# Fitting a minibinder to a sigma-70 region 4 domain protein

A valine juts from a helix on the target, offering a small greasy knob for a binder to close around. The target is an RNA polymerase sigma-70 region 4 domain-containing protein from a Chloroflexota bacterium, and its partner is an 86-residue helical minibinder.

Target sequence: MTTAGAPAPSPLEGVVLFGDVVRSRRRPIGASEWLESLAAELDDTYGDQAMARFEFTQGDELQGLLRPDADPFTAVLSATLRTSAEAPAMRWAVVAGPVLPGRGPATRRTGPAFVTARVTIELARKQRDTLLVLTGDAYADGLLAGTAPVLGSMLRRLTDRQREVARLGLVDGLRQSEIADRLEVARATVSVAERRADVRSLERLLAAVRRIWSEGLVRRDGAR

Starting binder: MSDREKLAKAVEKIAKLLEKLENNNPLEYVSEFHRAMTEFYELFEESDGDDREEMYKMVEKLEKLAKKYGGDGDDFRSFLRYFLDR

That valine is V115, initially surrounded by the binder's F33, M37, F76 and F79. Binder helix 2 supplies most of the starting interface, with help from helix 4.

Each design edits the best binder so far, the incumbent. All structures and binding effects here are computed rather than measured, so they may be mistaken.

## 1. Y56->E and V59->F

Both positions lie on binder helix 3, and neither has a steady contact with the target. Together, the edits are predicted to strengthen binding greatly, and this design becomes the incumbent.

The binder shifts, setting E56 against the target's L100 and T110, while F59 reaches those residues plus G111, P112 and V115. The ring plausibly fills space that valine could not, although neither edit is tested alone.

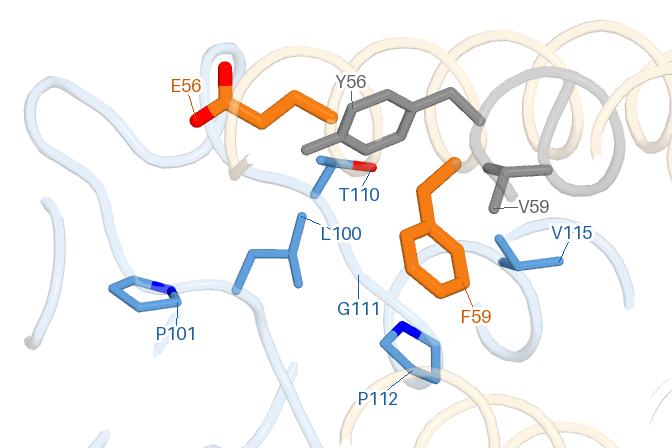
V59->F and Y56->E, with the old binder overlaid on the new pose: old side chains are gray, new ones orange, and target residues, including L100, T110 and V115, blue. The close-ups each come from a single predicted structure, whose polar contacts are dashed; only those that persist from model to model count as bonds in the text.

## 2. H34->Y and K67->R

On binder helix 2, H34 nestles against the target's V95, A113 and T116, hydrogen bonding to T116 and the A96 backbone. K67, on helix 3, touches target R118. The design is predicted to bind much more weakly and is dropped.

Y34 keeps the backbone bond but loses the one to T116, and R67 leaves R118. Either loss could matter.

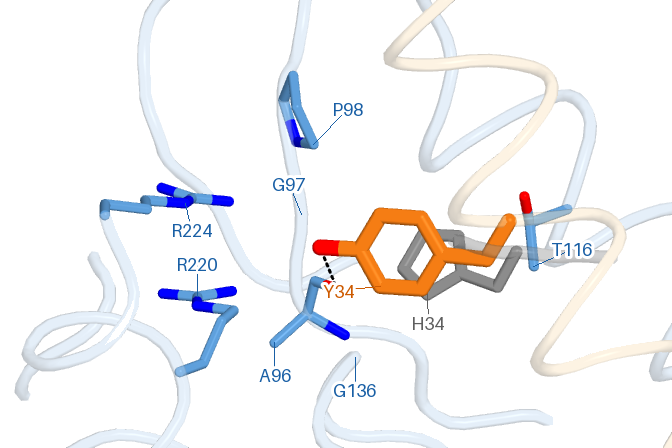
H34->Y beside target A96, G97, T116 and G136.

## 3. Y41->E and Y69->L

Helix 2's Y41 rests on the target's P11, P98, L100 and P112, while the binder's loop residue Y69 makes a backbone hydrogen bond to target K126. Predicted binding weakens sharply, so the incumbent stays.

In the shifted complex, E41 loses P98, and L69 trades K126 for target V119. A carboxylate probably suits this patch of proline and leucine poorly, but the edits' effects are entangled.

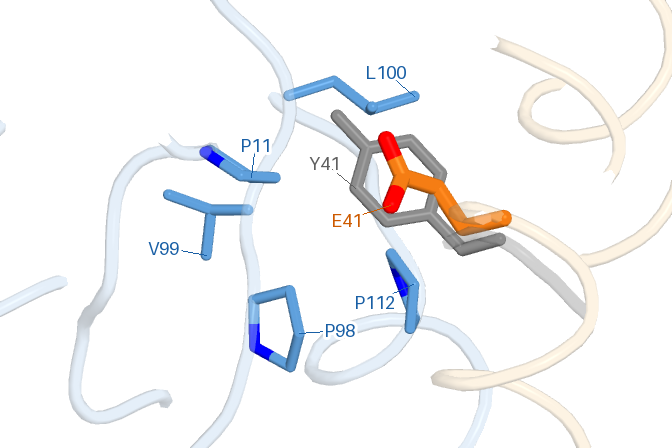
Y41->E among target P11, P98, L100 and P112.

## 4. H34->Y and L62->I

The edit to H34, partner of target A96 and T116, now comes with one to helix 3's L62, which touches target V115. This pair is predicted to weaken binding greatly and is set aside.

The binder moves. Y34 gains a hydrogen bond to target R220 but lacks the one to T116, and I62 loses V115, perhaps because isoleucine branches closer to the backbone.

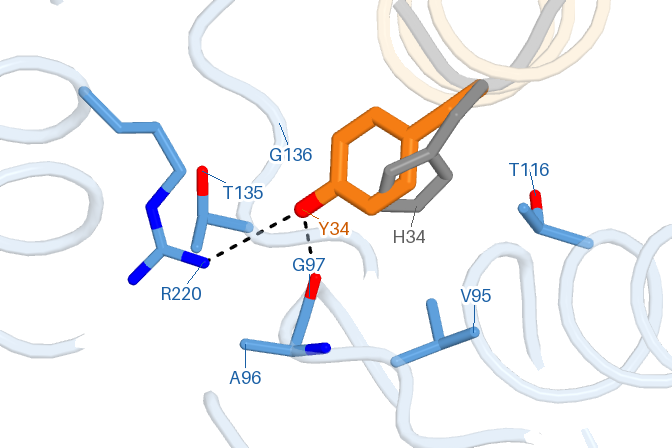
H34->Y near target V95, A96, T116 and R220.

## 5. F33->A and R52->A

From helix 2, F33 covers the target's V115, T116 and V119; from helix 3, R52 leans on target P101. With both trimmed, the binder is predicted to bind far more weakly, and neither edit is kept.

Neither alanine holds a steady contact, and binder M37 also slips off V115. Methyl groups seem too short to replace the lost packing.

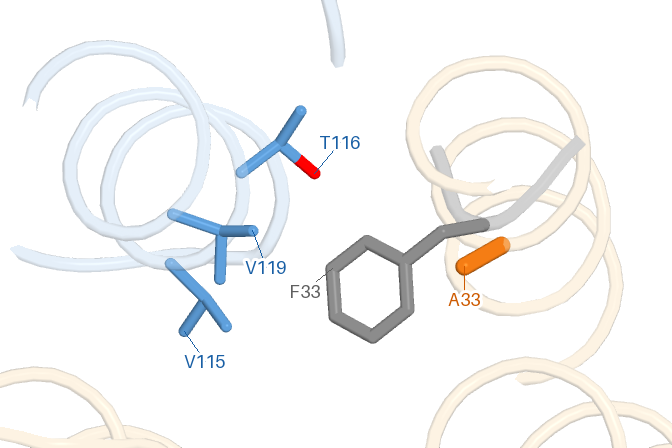
F33->A opposite target V115, T116 and V119.

## 6. R52->L

Here the only edit is to binder R52, the neighbor of target P101. It is predicted to weaken binding substantially, leaving the incumbent in place.

L52 finds no lasting partner, and the shifted binder's E56 loses target L100 and T110. Arginine's reach may count for more here than leucine's greasiness.

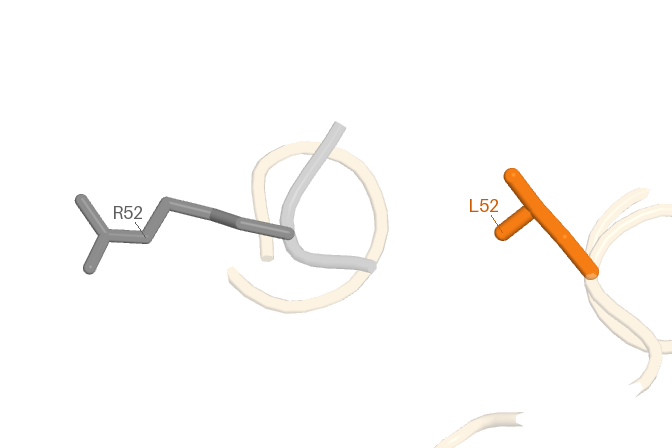
R52->L, with the old binder overlaid on the new pose and no target residue near enough to draw.

## 7. Y69->L

This edit changes only the binder loop residue whose backbone bonds to target K126. The result is predicted to bind more weakly and is not kept.

L69 merely grazes K126. A side chain can influence where its backbone sits, which may explain the missing bond. The larger drop in design 3 suggests that Y41->E carries its own cost.

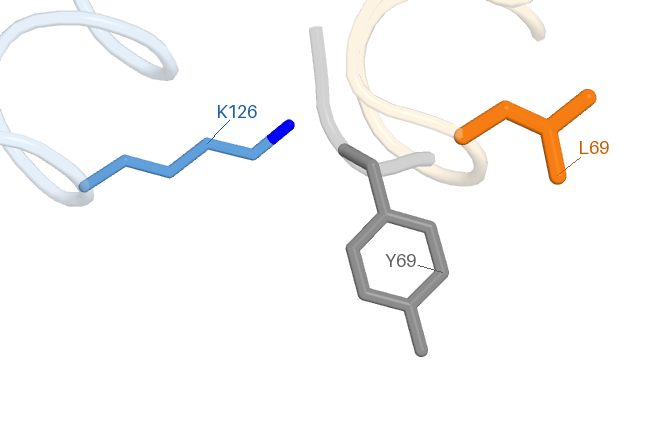
Y69->L next to target K126.

## 8. H34->Y

Binder H34, with its hydrogen bonds to target A96 and T116, is now edited alone. Tyrosine is predicted to weaken binding greatly, so histidine stays.

Y34 bonds to the target's A96 backbone and R220, but the binder shifts and the T116 bond disappears again. The larger ring probably cannot sit as histidine does. This edit could by itself account for designs 2 and 4, leaving the effects of K67->R and L62->I unresolved.

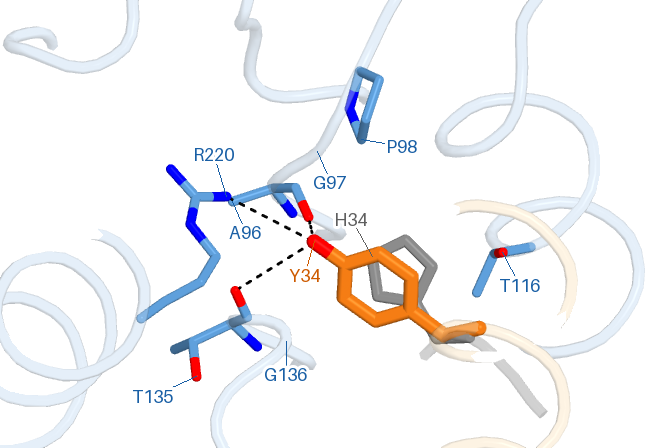
H34->Y with target A96, T116, T135 and R220.

## 9. N25->G

N25 lies in the loop before binder helix 2 and has no steady target contact in the incumbent. The glycine version is predicted to bind more tightly and becomes the new incumbent.

G25 only brushes target Q127, and binder V30 loses target L123, so the contacts do not explain the gain. Glycine may let the loop turn with less strain.

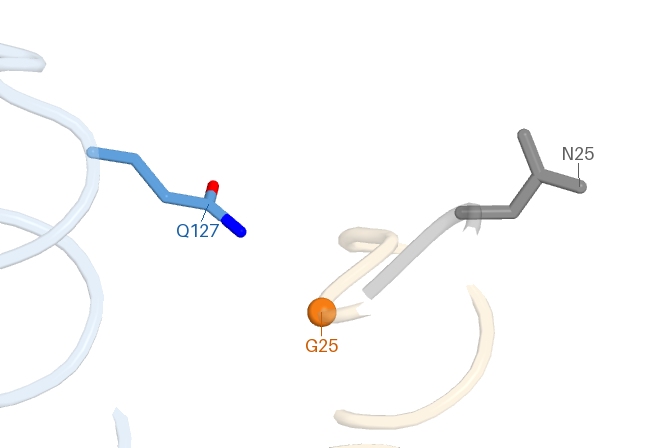
N25->G near target Q127, with the old binder overlaid on the new pose.

## 10. E63->P

E63, within binder helix 3, lies against the target's F114 and V115. Predicted binding is far weaker with proline, and the edit is discarded.

P63 holds neither contact, and the binder repositions. Proline lacks the backbone NH needed for helical hydrogen bonding, so it likely distorts this helix.

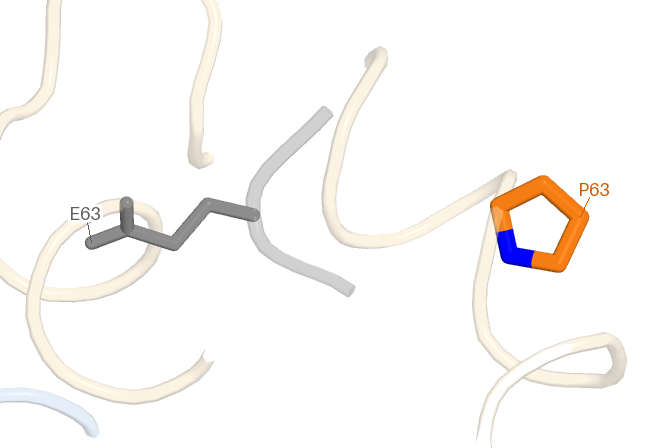
E63->P in an overlay of the old binder on the new pose, with no target residue close enough to show.

## 11. V30->F

On binder helix 2, V30 touches target L134. Enlarging it is predicted to weaken binding considerably, so the incumbent stands.

F30 reaches the target's T120, L123, L132 and L134, but the binder shifts, pulling its F33 off target V115 and its E56 off target L100 and T110. The ring appears to buy local packing at the expense of the wider fit.

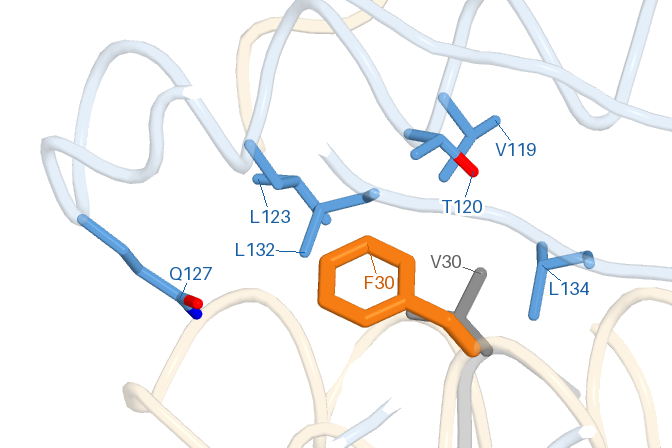
V30->F among target T120, L123, L132 and L134.

## 12. S31->N and H34->Q

Along binder helix 2, S31 touches and hydrogen bonds to target D141, while H34 bonds to target A96 and T116. The design is predicted to bind more weakly and is passed over.

These hydrogen bonds all survive. However, N31 no longer packs against D141, and Q34 exchanges the target's V95 and A113 for P98. Shape therefore seems to matter alongside hydrogen bonding, though either edit could be responsible.

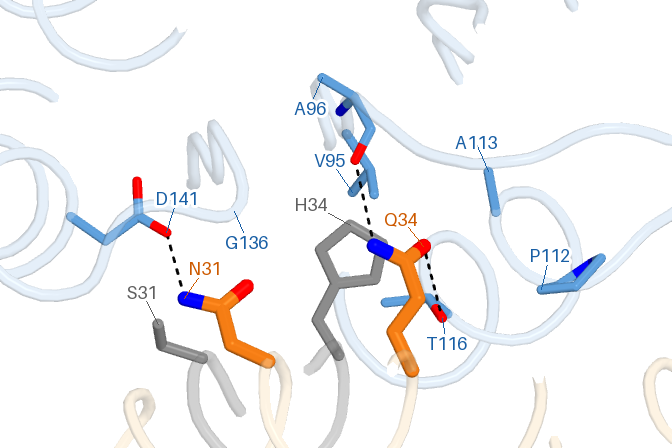
H34->Q and S31->N near target V95, A96, T116 and D141.

## 13. A66->F

The small A66 of binder helix 3 sits against target R118. Phenylalanine here is predicted to weaken binding greatly, and alanine is retained.

F66 keeps R118 and adds target V119, but the binder moves, its L18 losing V119 and its E56 losing target L100 and T110. Extra bulk probably disrupts an already close fit.

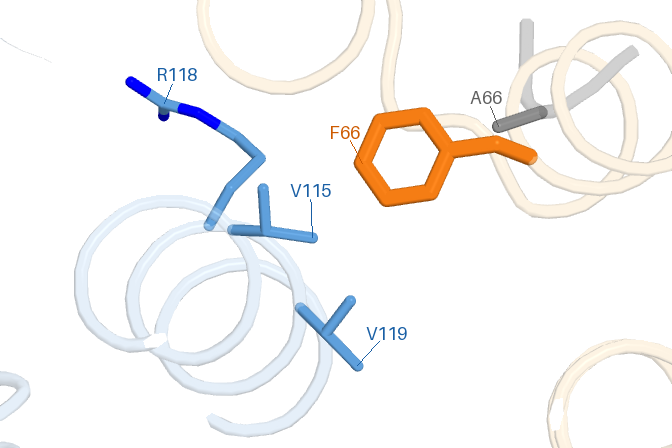
A66->F by target V115, R118 and V119, with the old binder overlaid on the new pose.

## 14. R52->T and E56->K

These helix 3 residues meet target loops, R52 at P101 and E56 at L100 and T110. The edited binder is predicted to bind much more weakly, so both edits are dropped.

Neither replacement makes steady contact, and in the altered pose binder F59 also loses L100 and T110. Shortening position 52 may remove support, while K56 might be unwelcome near target R109.

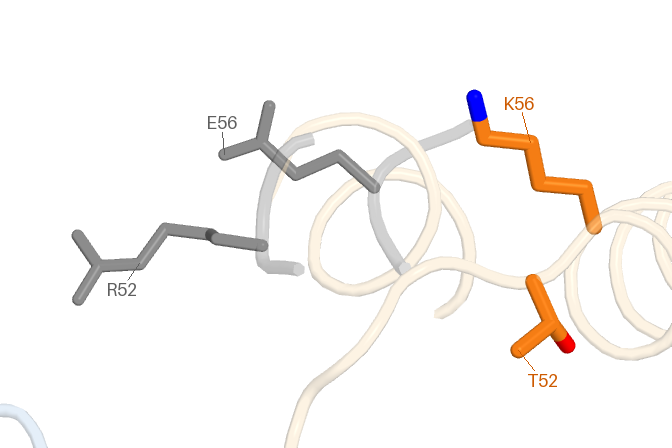
E56->K and R52->T, with the old binder overlaid on the new pose and no target residue within drawing range.

## 15. F33->K and E63->R

Binder F33 spans the target's V115, T116 and V119, and binder E63 meets F114 and V115. Predicted binding weakens steeply, and the incumbent is unchanged.

Both new side chains disengage as the binder shifts. Burying lysine's charge against valines is likely costly, though the charge reversal at 63 may contribute.

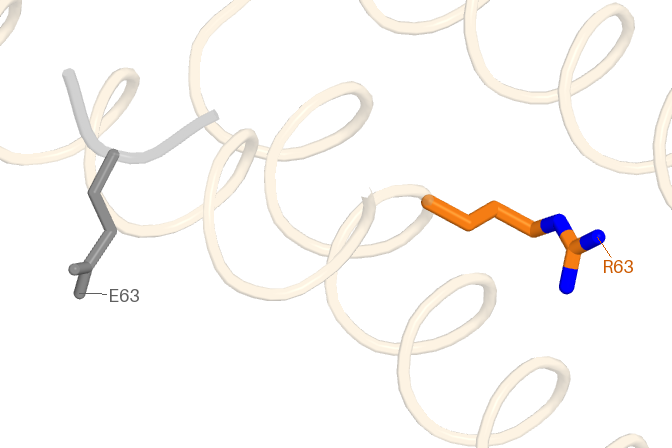
E63->R, with the old binder superimposed on the new pose and no target residue near enough to appear.

## What this target wants

The best binder is design 9, carrying Y56->E, V59->F and N25->G. It is predicted to bind far more tightly than the start, with a confidently modelled interface.

Final binder: MSDREKLAKAVEKIAKLLEKLENNGPLEYVSEFHRAMTEFYELFEESDGDDREEMEKMFEKLEKLAKKYGGDGDDFRSFLRYFLDR

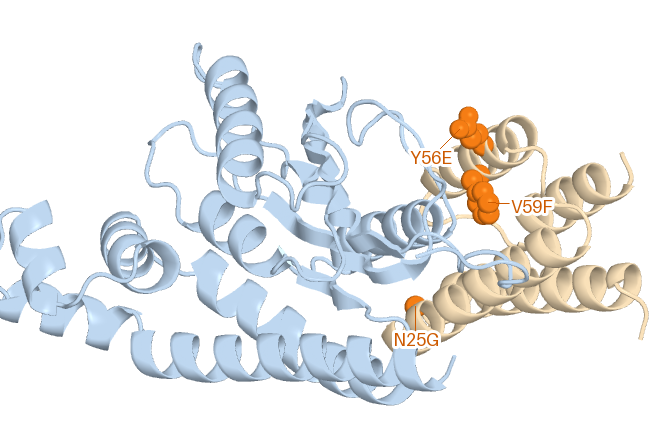
The final complex, with the target pale blue, the binder pale orange and side chains that differ from the start as orange spheres.

The predictions favor a hydrophobic collar around target V115, formed by the binder's F33, M37, F59, L62 and F76, with aromatic Y41 covering the neighboring prolines. At binder position 34 they favor histidine, which combines compact packing with hydrogen bonds to target A96 and T116. Nearby, the binder's small, polar S31 meets target D141.

Along binder helix 3, the preferred set includes long, charged R52, E56 and E63, which lie against the target's P101, T110 and F114 respectively. In the binder's loops, glycine is favored at 25 and tyrosine over leucine at 69.

The predictions argue against bulky rings at binder positions 30 and 66, tyrosine at 34, proline at 63 and, less certainly, charges at 33 and 41. They favor added bulk only where it suits the fit of the whole interface.